Let's begin with a tryptophan. It sits in a loop of our target, a DUF2690 domain-containing protein from Carbonactinospora thermoautotrophica, and both chains of an antibody Fv gather around it.

Here is the target: MLAALTLPLTGSVLVSPAAQAGTTATCHAASCHGKDPNLTGCARDARTVKTAYADDLKIELRYSPTCQAAWGRISNGAVEDEVQIQRSDGASFPRTAITSGHDAYTPMVNDAGYTARACGWEYSWINSSACTGWY

And here is the starting Fv: VH: QVQLVESGGGLVQPGGSLRLSCAASGFTVSSFAMSWVRQAPGKGLEWVSAISKSGRFIYYADSVKGRFTISRDNSKNTLYLQMNSLRAEDTAVYYCARHPDRRPGGPKTGVWGQGTLVTVSS VL: QSALTQPASVSGSPGQSITISCTGTSSNIGVGHFVSWYQQHPGKAPKLMIYGVSHRPSGVSNRFSGSKSGNTASLTISGLQAGDEADYYCSSFDFSLGSNVFGTGTKVEIK

The predicted pose of the binder on its target:
Amino acid sequence: MLAALTLPLTGSVLVSPAAQAGTTATCHAASCHGKDPNLTGCARDARTVKTAYADDLKIELRYSPTCQAAWGRISNGAVEDEVQIQRSDGASFPRTAITSGHDAYTPMVNDAGYTARACGWEYSWINSSACTGWY
Amino acid sequence: QVQLVESGGGLVQPGGSLRLSCAASGFTVSSFAMSWVRQAPGKGLEWVSAISKSGRFIYYADSVKGRFTISRDNSKNTLYLQMNSLRAEDTAVYYCARHPDRRPGGPKTGVWGQGTLVTVSS
Amino acid sequence: QSALTQPASVSGSPGQSITISCTGTSSNIGVGHFVSWYQQHPGKAPKLMIYGVSHRPSGVSNRFSGSKSGNTASLTISGLQAGDEADYYCSSFDFSLGSNVFGTGTKVEIK
Repeated sequence: MLAALTLPLTGSVLVSPAAQAGTTATCHAASCHGKDPNLTGCARDARTVKTAYADDLKIELRYSPTCQAAWGRISNGAVEDEVQIQRSDGASFPRTAITSGHDAYTPMVNDAGYTARACGWEYSWINSSACTGWY
Repeated sequence: QVQLVESGGGLVQPGGSLRLSCAASGFTVSSFAMSWVRQAPGKGLEWVSAISKSGRFIYYADSVKGRFTISRDNSKNTLYLQMNSLRAEDTAVYYCARHPDRRPGGPKTGVWGQGTLVTVSS
Repeated sequence: QSALTQPASVSGSPGQSITISCTGTSSNIGVGHFVSWYQQHPGKAPKLMIYGVSHRPSGVSNRFSGSKSGNTASLTISGLQAGDEADYYCSSFDFSLGSNVFGTGTKVEIK
């Protein structure tokens, strides 16, 4: 009888909210603002939506659809190179520096209803900077 | 052996032109930021121009902007400085330099040529 | 025109330590990540001794060290030797000018 009881519920129970997968994040939109994309789980479904280069420094605009939040990431850099997330209304945070290794990432901005870009600075004899396009 | 050799200096009248060459051996010029630095007789060092590794970023001193052009030819592994509208104040020894790579694992040596003399005099 | 200010000369005895100052502004040394130091013997090309404020290139003795505080960078030469007699130049990127600048140069003399 246990198998028969589970069959009547298969229609509603078997209808998975698979379209809502990735809701393990601990924030959404405004509650993500200023938070770390890894600690919040927003990085799990993030994708790079824009890329730019300051000479050899790779600059990525990262976006989490689940969190509706964006942040900047730099890679292939050196200690003291910097990245900043900028939002279309002027919201931003202080630049984030590479303190060890070759990469760094910013806090998130609430991107619901906004566009954002990431800017990076490669500190060298020339000094280079670039920003991604807006997304 | 990593080496830079400048050439193309000489005596030129004011208003004249010269092209300096910096031939590189032992490395590829497009793999490093490169600079031109000059030193007037008995004076200090002055940054003249630089080009980034990618070539996308170029610097000129205000005193030479609009008159000098830095370039490179990767097929000849050579850096150039085209100098136009030369003035007496441009008289100097001109050095070519390769800068260290700041990233972990990159070469940590600065490399300089021996310089080439440019004299601008009537 | 903004050059970085260095003393015209600094002297010391063999075996002593000396420090060469390089004073700039909040637009160069004060915020700069790229303070470098160059040694130049008479008739020779400059040699890079320090970059990135305090990093030594390969082949440069650990007797040479660099630091900065506020708008002043410093090169310290410990255990002075005769071969250290040369002109020394600092350099920094100036964010207001959008260009690099050299210091005025310091002659190091061994007495």

Every structure and outcome we discuss is predicted by a model, and none is measured. Binder residues carry HC or LC for heavy or light chain, numbered sequentially along each, and unprefixed residues are the target's.

Our tryptophan, W125, lies against HC W47, HC H99, HC P100 and LC Y51. Nearby, CDR-H2 meets an acidic pair, D55 and D56. Each candidate is made from the best design so far, which we call the parent.

## Candidate 1

With HC S54T and LC S36Y, predicted binding is about the same. Threonine keeps the serine's hydrogen bonds to D55 and adds packing against D55 and D56. The tyrosine leans on W125, but LC Y38 loses its hydrogen bond there. Gains and losses may cancel, and we keep the starting design.

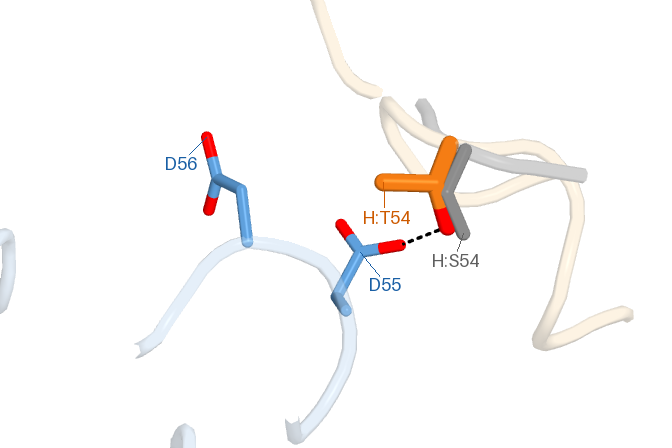
HC S54T is shown with the old side chain in gray, the new in orange, and target D55 and D56 in blue. In every panel, a dashed line is a polar contact in that particular model; the description keeps to bonds found in a majority of the models.

## Candidate 2

LC F34Y makes computed binding go down. This CDR-L1 ring still rests on Y123 and S124 and now reaches W125, while LC Y51 loses contact with that tryptophan. The exchange may be a poor one.

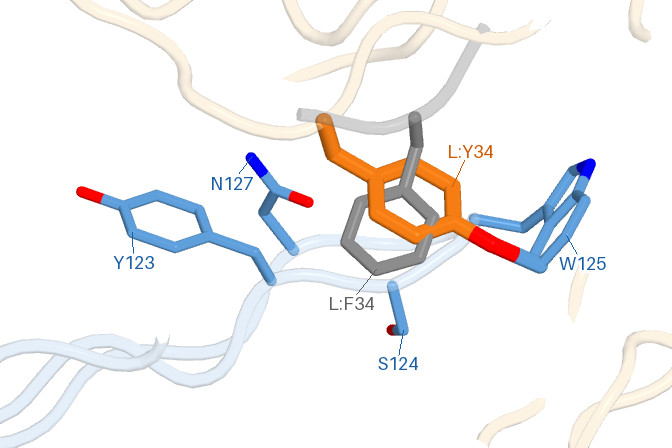
LC F34Y appears with target Y123, S124, W125 and N127.

## Candidate 3

Now take HC A33E with LC H33Y: predicted binding is far stronger. In CDR-H1, alanine only grazes I126, whereas glutamate packs against it and hydrogen-bonds to S124. In CDR-L1, tyrosine stays against E80 but gives up histidine's hydrogen bond there and its contact with Y123. Glutamate's reach looks the likelier explanation, though the substitutions come together. Both enter the new parent.

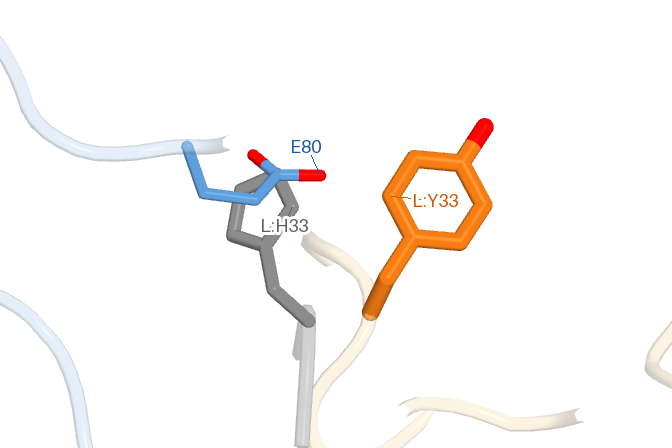
LC H33Y is shown by target E80, with the old binder laid onto the new pose.

## Candidate 4

LC F34Y returns on this parent, and computed binding holds level. Tyrosine keeps the contacts with E80 and Y123, adds S124, and hydrogen-bonds to the Y123 backbone. Notice that the same substitution fares differently in new surroundings, though it helps in neither. Phenylalanine stays.

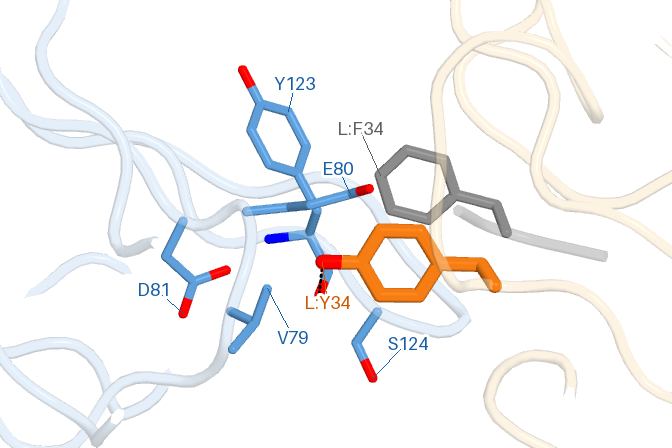
LC F34Y sits among target V79, E80, D81, Y123 and S124.

## Candidate 5

HC K53R/R56L, in CDR-H2, ties with the parent by the score. Arginine keeps lysine's salt bridge to D56 and adds bridges to D55 and E122. Leucine, however, cannot replace the hydrogen bonds from HC R56 to the backbone of Y53 and D55. The effects may offset each other, and neither substitution is kept.

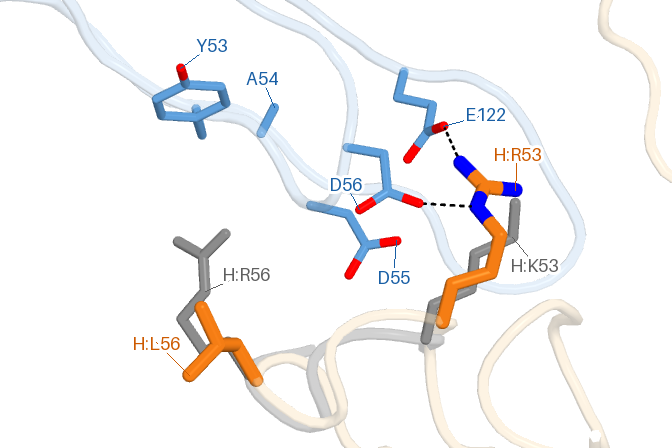
HC K53R/R56L is drawn with target Y53, A54, D55, D56 and E122.

## Candidate 6

LC F95I is superior by the score. In CDR-L3, phenylalanine rests against Y123, while the smaller isoleucine has no lasting target contact. Meanwhile, LC F34 gains packing on W125. Perhaps removing bulk lets the light chain settle differently. This becomes our parent.

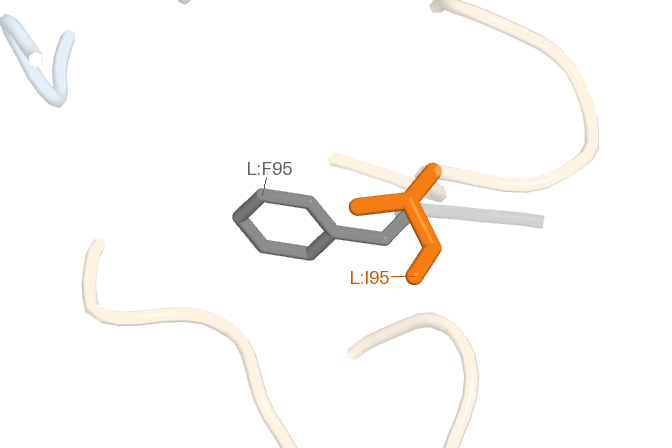
LC F95I is shown with the old binder laid onto the new pose and no target residue near enough to draw.

## Candidate 7

With HC S52T/R103I, computed binding goes down sharply. Threonine preserves the hydrogen bond to D55 and adds contact with I126. In CDR-H3, isoleucine loses arginine's salt bridge to D56 and hardly reaches N76 and G77. HC K53 also loses a bridge to E122. Removing a positive charge beside these acids is the likelier cost.

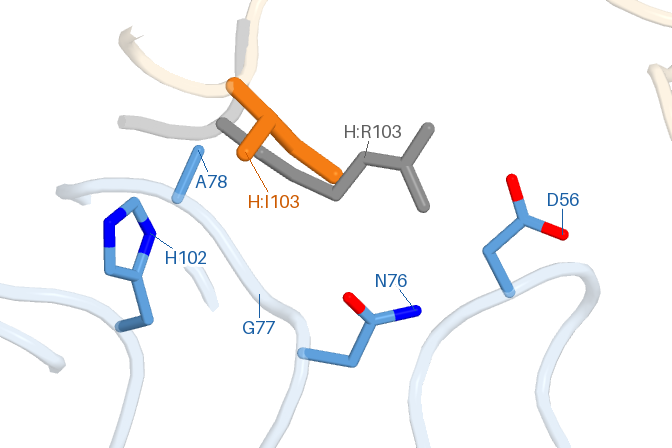
HC R103I appears with target D56, N76, G77, A78 and H102.

## Candidate 8

Pairing HC S52G with LC F93S leaves predicted binding essentially unchanged. Glycine gives up serine's hydrogen bond and packing with D55, while the new CDR-L3 serine swaps packing on N127 for a hydrogen bond. The pair is tolerated, but the parent stands.

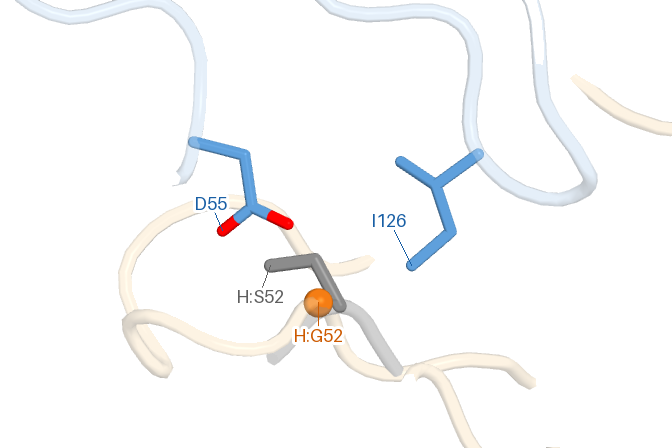
HC S52G is shown beside target D55 and I126.

## Candidate 9

HC E33A/P104K is far inferior by the score. Alanine loses glutamate's hydrogen bonds to S124 and the I126 backbone. Lysine keeps proline's contact with H102 but drops G101, and HC H99 loses its hydrogen bond to W125. This fits an important role for the glutamate, although replacing a rigid proline could also unsettle CDR-H3.

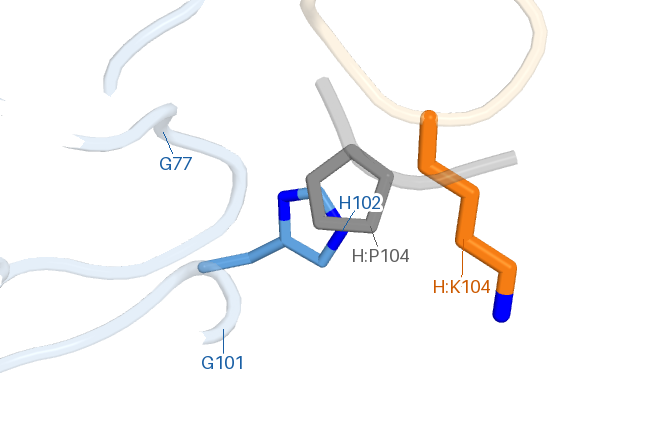
HC P104K is drawn with target G77, G101 and H102.

## Candidate 10

For HC P100T/R103Q, predicted binding is much weaker. Neither new side chain holds on to the target. We lose proline's packing on W125, along with arginine's bridge to D56 and its contacts with N76 and G77. Either substitution could be responsible.

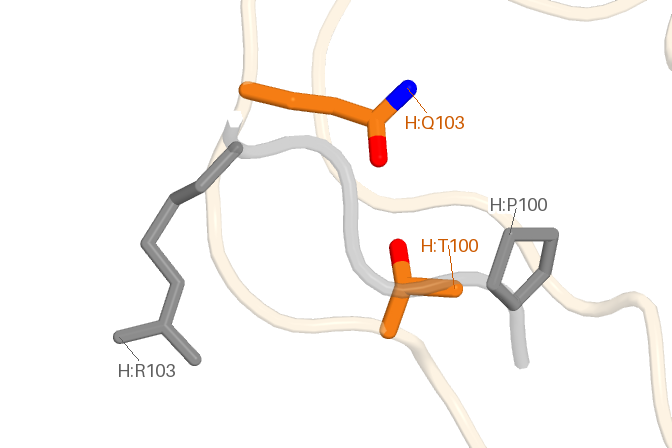
HC P100T/R103Q is shown with the old binder laid onto the new pose and no target residue within drawing range.

## Candidate 11

HC R103N alone sends computed binding down. Short, neutral asparagine only brushes D56 and N76, so the salt bridge disappears, and HC K53 again loses its bridge to E122. Here the position is isolated, and we can infer that arginine's length and charge suit this acidic surface.

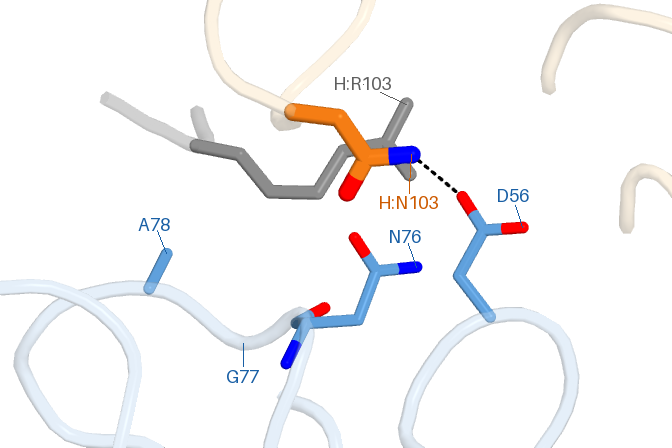
HC R103N appears with target D56, N76, G77 and A78.

## Candidate 12

With HC S52G/D101S, computed binding goes up. Glycine again surrenders the hydrogen bond to D55, and HC position 101 has no stable target contact before or after. HC R56 gains a hydrogen bond to the A54 backbone, and HC E33 shifts one from the backbone of I126 to that of W125. These contacts don't clearly explain the gain, though shedding a negative charge near an acidic site may help. We carry both substitutions forward.

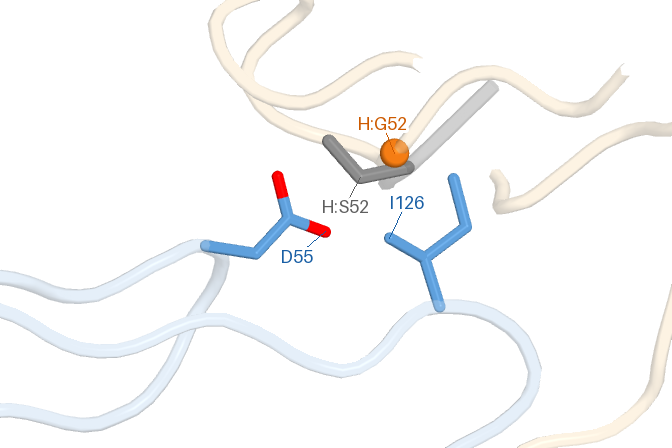
HC S52G is drawn with target D55 and I126.

## Candidate 13

HC G55K is inferior to this parent by the score. Glycine just skims D55, lysine finds no steady partner, and neighbouring HC S54 loses a hydrogen bond and packing with D55. The CDR-H2 turn may depend on glycine's backbone freedom, so positive charge alone seems insufficient.

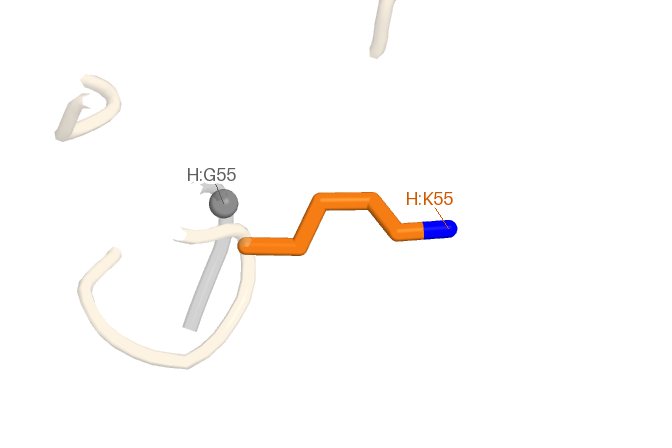
HC G55K is shown with no target residue close enough to include.

## Candidate 14

Combine HC E33Y with LC N100G, and predicted binding is far weaker. In the parent, glutamate hydrogen-bonds to S124 and the W125 backbone, while the CDR-L3 asparagine scarcely meets W125. The candidate cannot be placed reliably, so its contacts are unknown. Crowding by tyrosine is only a guess.

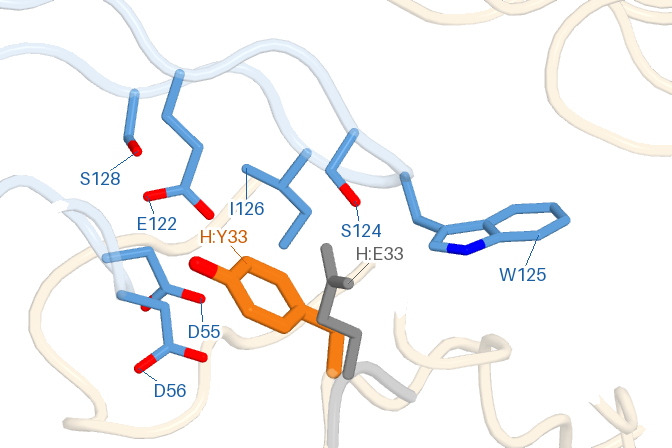
HC E33Y is laid onto the parent's pose, among target residues including D55, E122, S124, W125 and I126.

## Candidate 15

HC R102E with LC Y33R leaves computed binding about where it is. Glutamate loses arginine's packing on A78 and its hydrogen bond to the V79 backbone. The new light-chain arginine supplies a bond to that same backbone, trading tyrosine's contact with Y123 for V79 and E80. One chain may be covering for the other. We keep the parent.

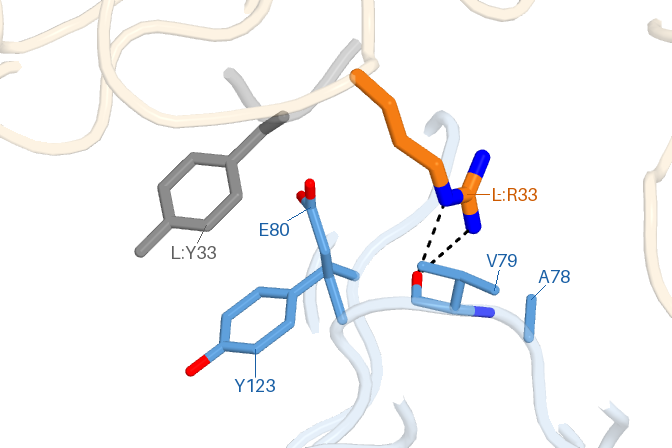
LC Y33R appears with target A78, V79, E80 and Y123, the old binder laid onto the new pose.

## Candidate 16

LC Y51F matches the parent by the score. Either ring at this framework position lies against W125, suggesting that the hydroxyl contributes little. Tyrosine stays.

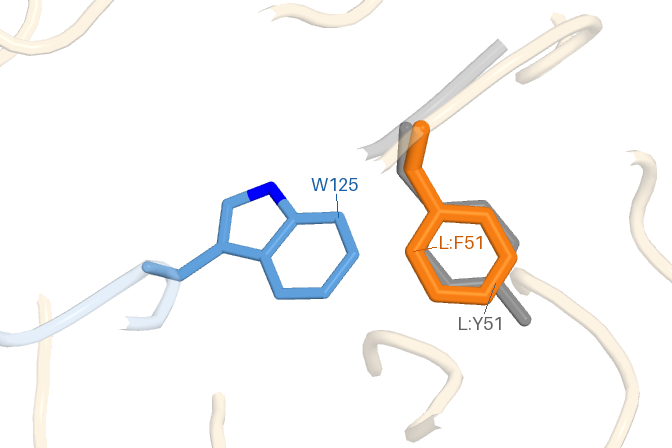
LC Y51F is shown beside target W125.

## What this target wants

Our best design is candidate 12, carrying HC A33E/S52G/D101S and LC H33Y/F95I. Its predicted binding is far stronger than the starting design's, and its interface is modelled with confidence.

Here is its sequence: VH: QVQLVESGGGLVQPGGSLRLSCAASGFTVSSFEMSWVRQAPGKGLEWVSAIGKSGRFIYYADSVKGRFTISRDNSKNTLYLQMNSLRAEDTAVYYCARHPSRRPGGPKTGVWGQGTLVTVSS VL: QSALTQPASVSGSPGQSITISCTGTSSNIGVGYFVSWYQQHPGKAPKLMIYGVSHRPSGVSNRFSGSKSGNTASLTISGLQAGDEADYYCSSFDISLGSNVFGTGTKVEIK

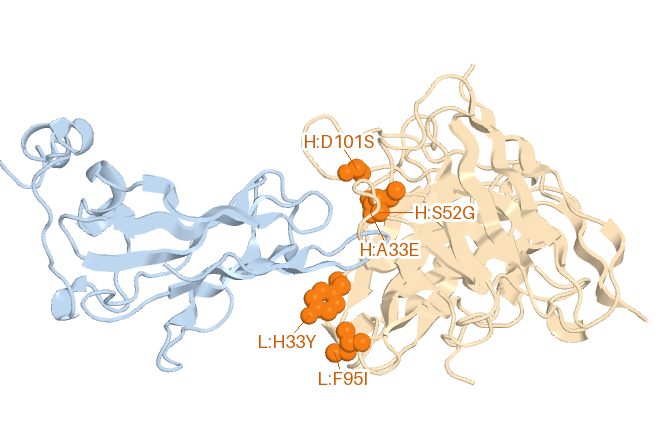
The whole final complex shows the target in pale blue, the binder in pale orange, and side chains that differ from the start as orange spheres.

So what do the predictions favor? First, they favor surrounding W125 with rings: HC W47, HC H99, HC P100, LC F34, and tyrosine or phenylalanine at LC position 51. Second, they favor designs with glutamate at HC position 33, hydrogen-bonding to the tryptophan's loop, although that position never changes alone. Third, they favor long, positive side chains facing the acids. In the final model, HC K53 bridges to D56, and HC R103 to D81 and E122.

The predictions also prefer isoleucine to phenylalanine at LC position 95, and glycine at HC position 52 together with serine at HC position 101. They argue against a neutral replacement for HC R103, a lysine in place of HC G55, and expecting any gain from a hydroxyl on LC F34.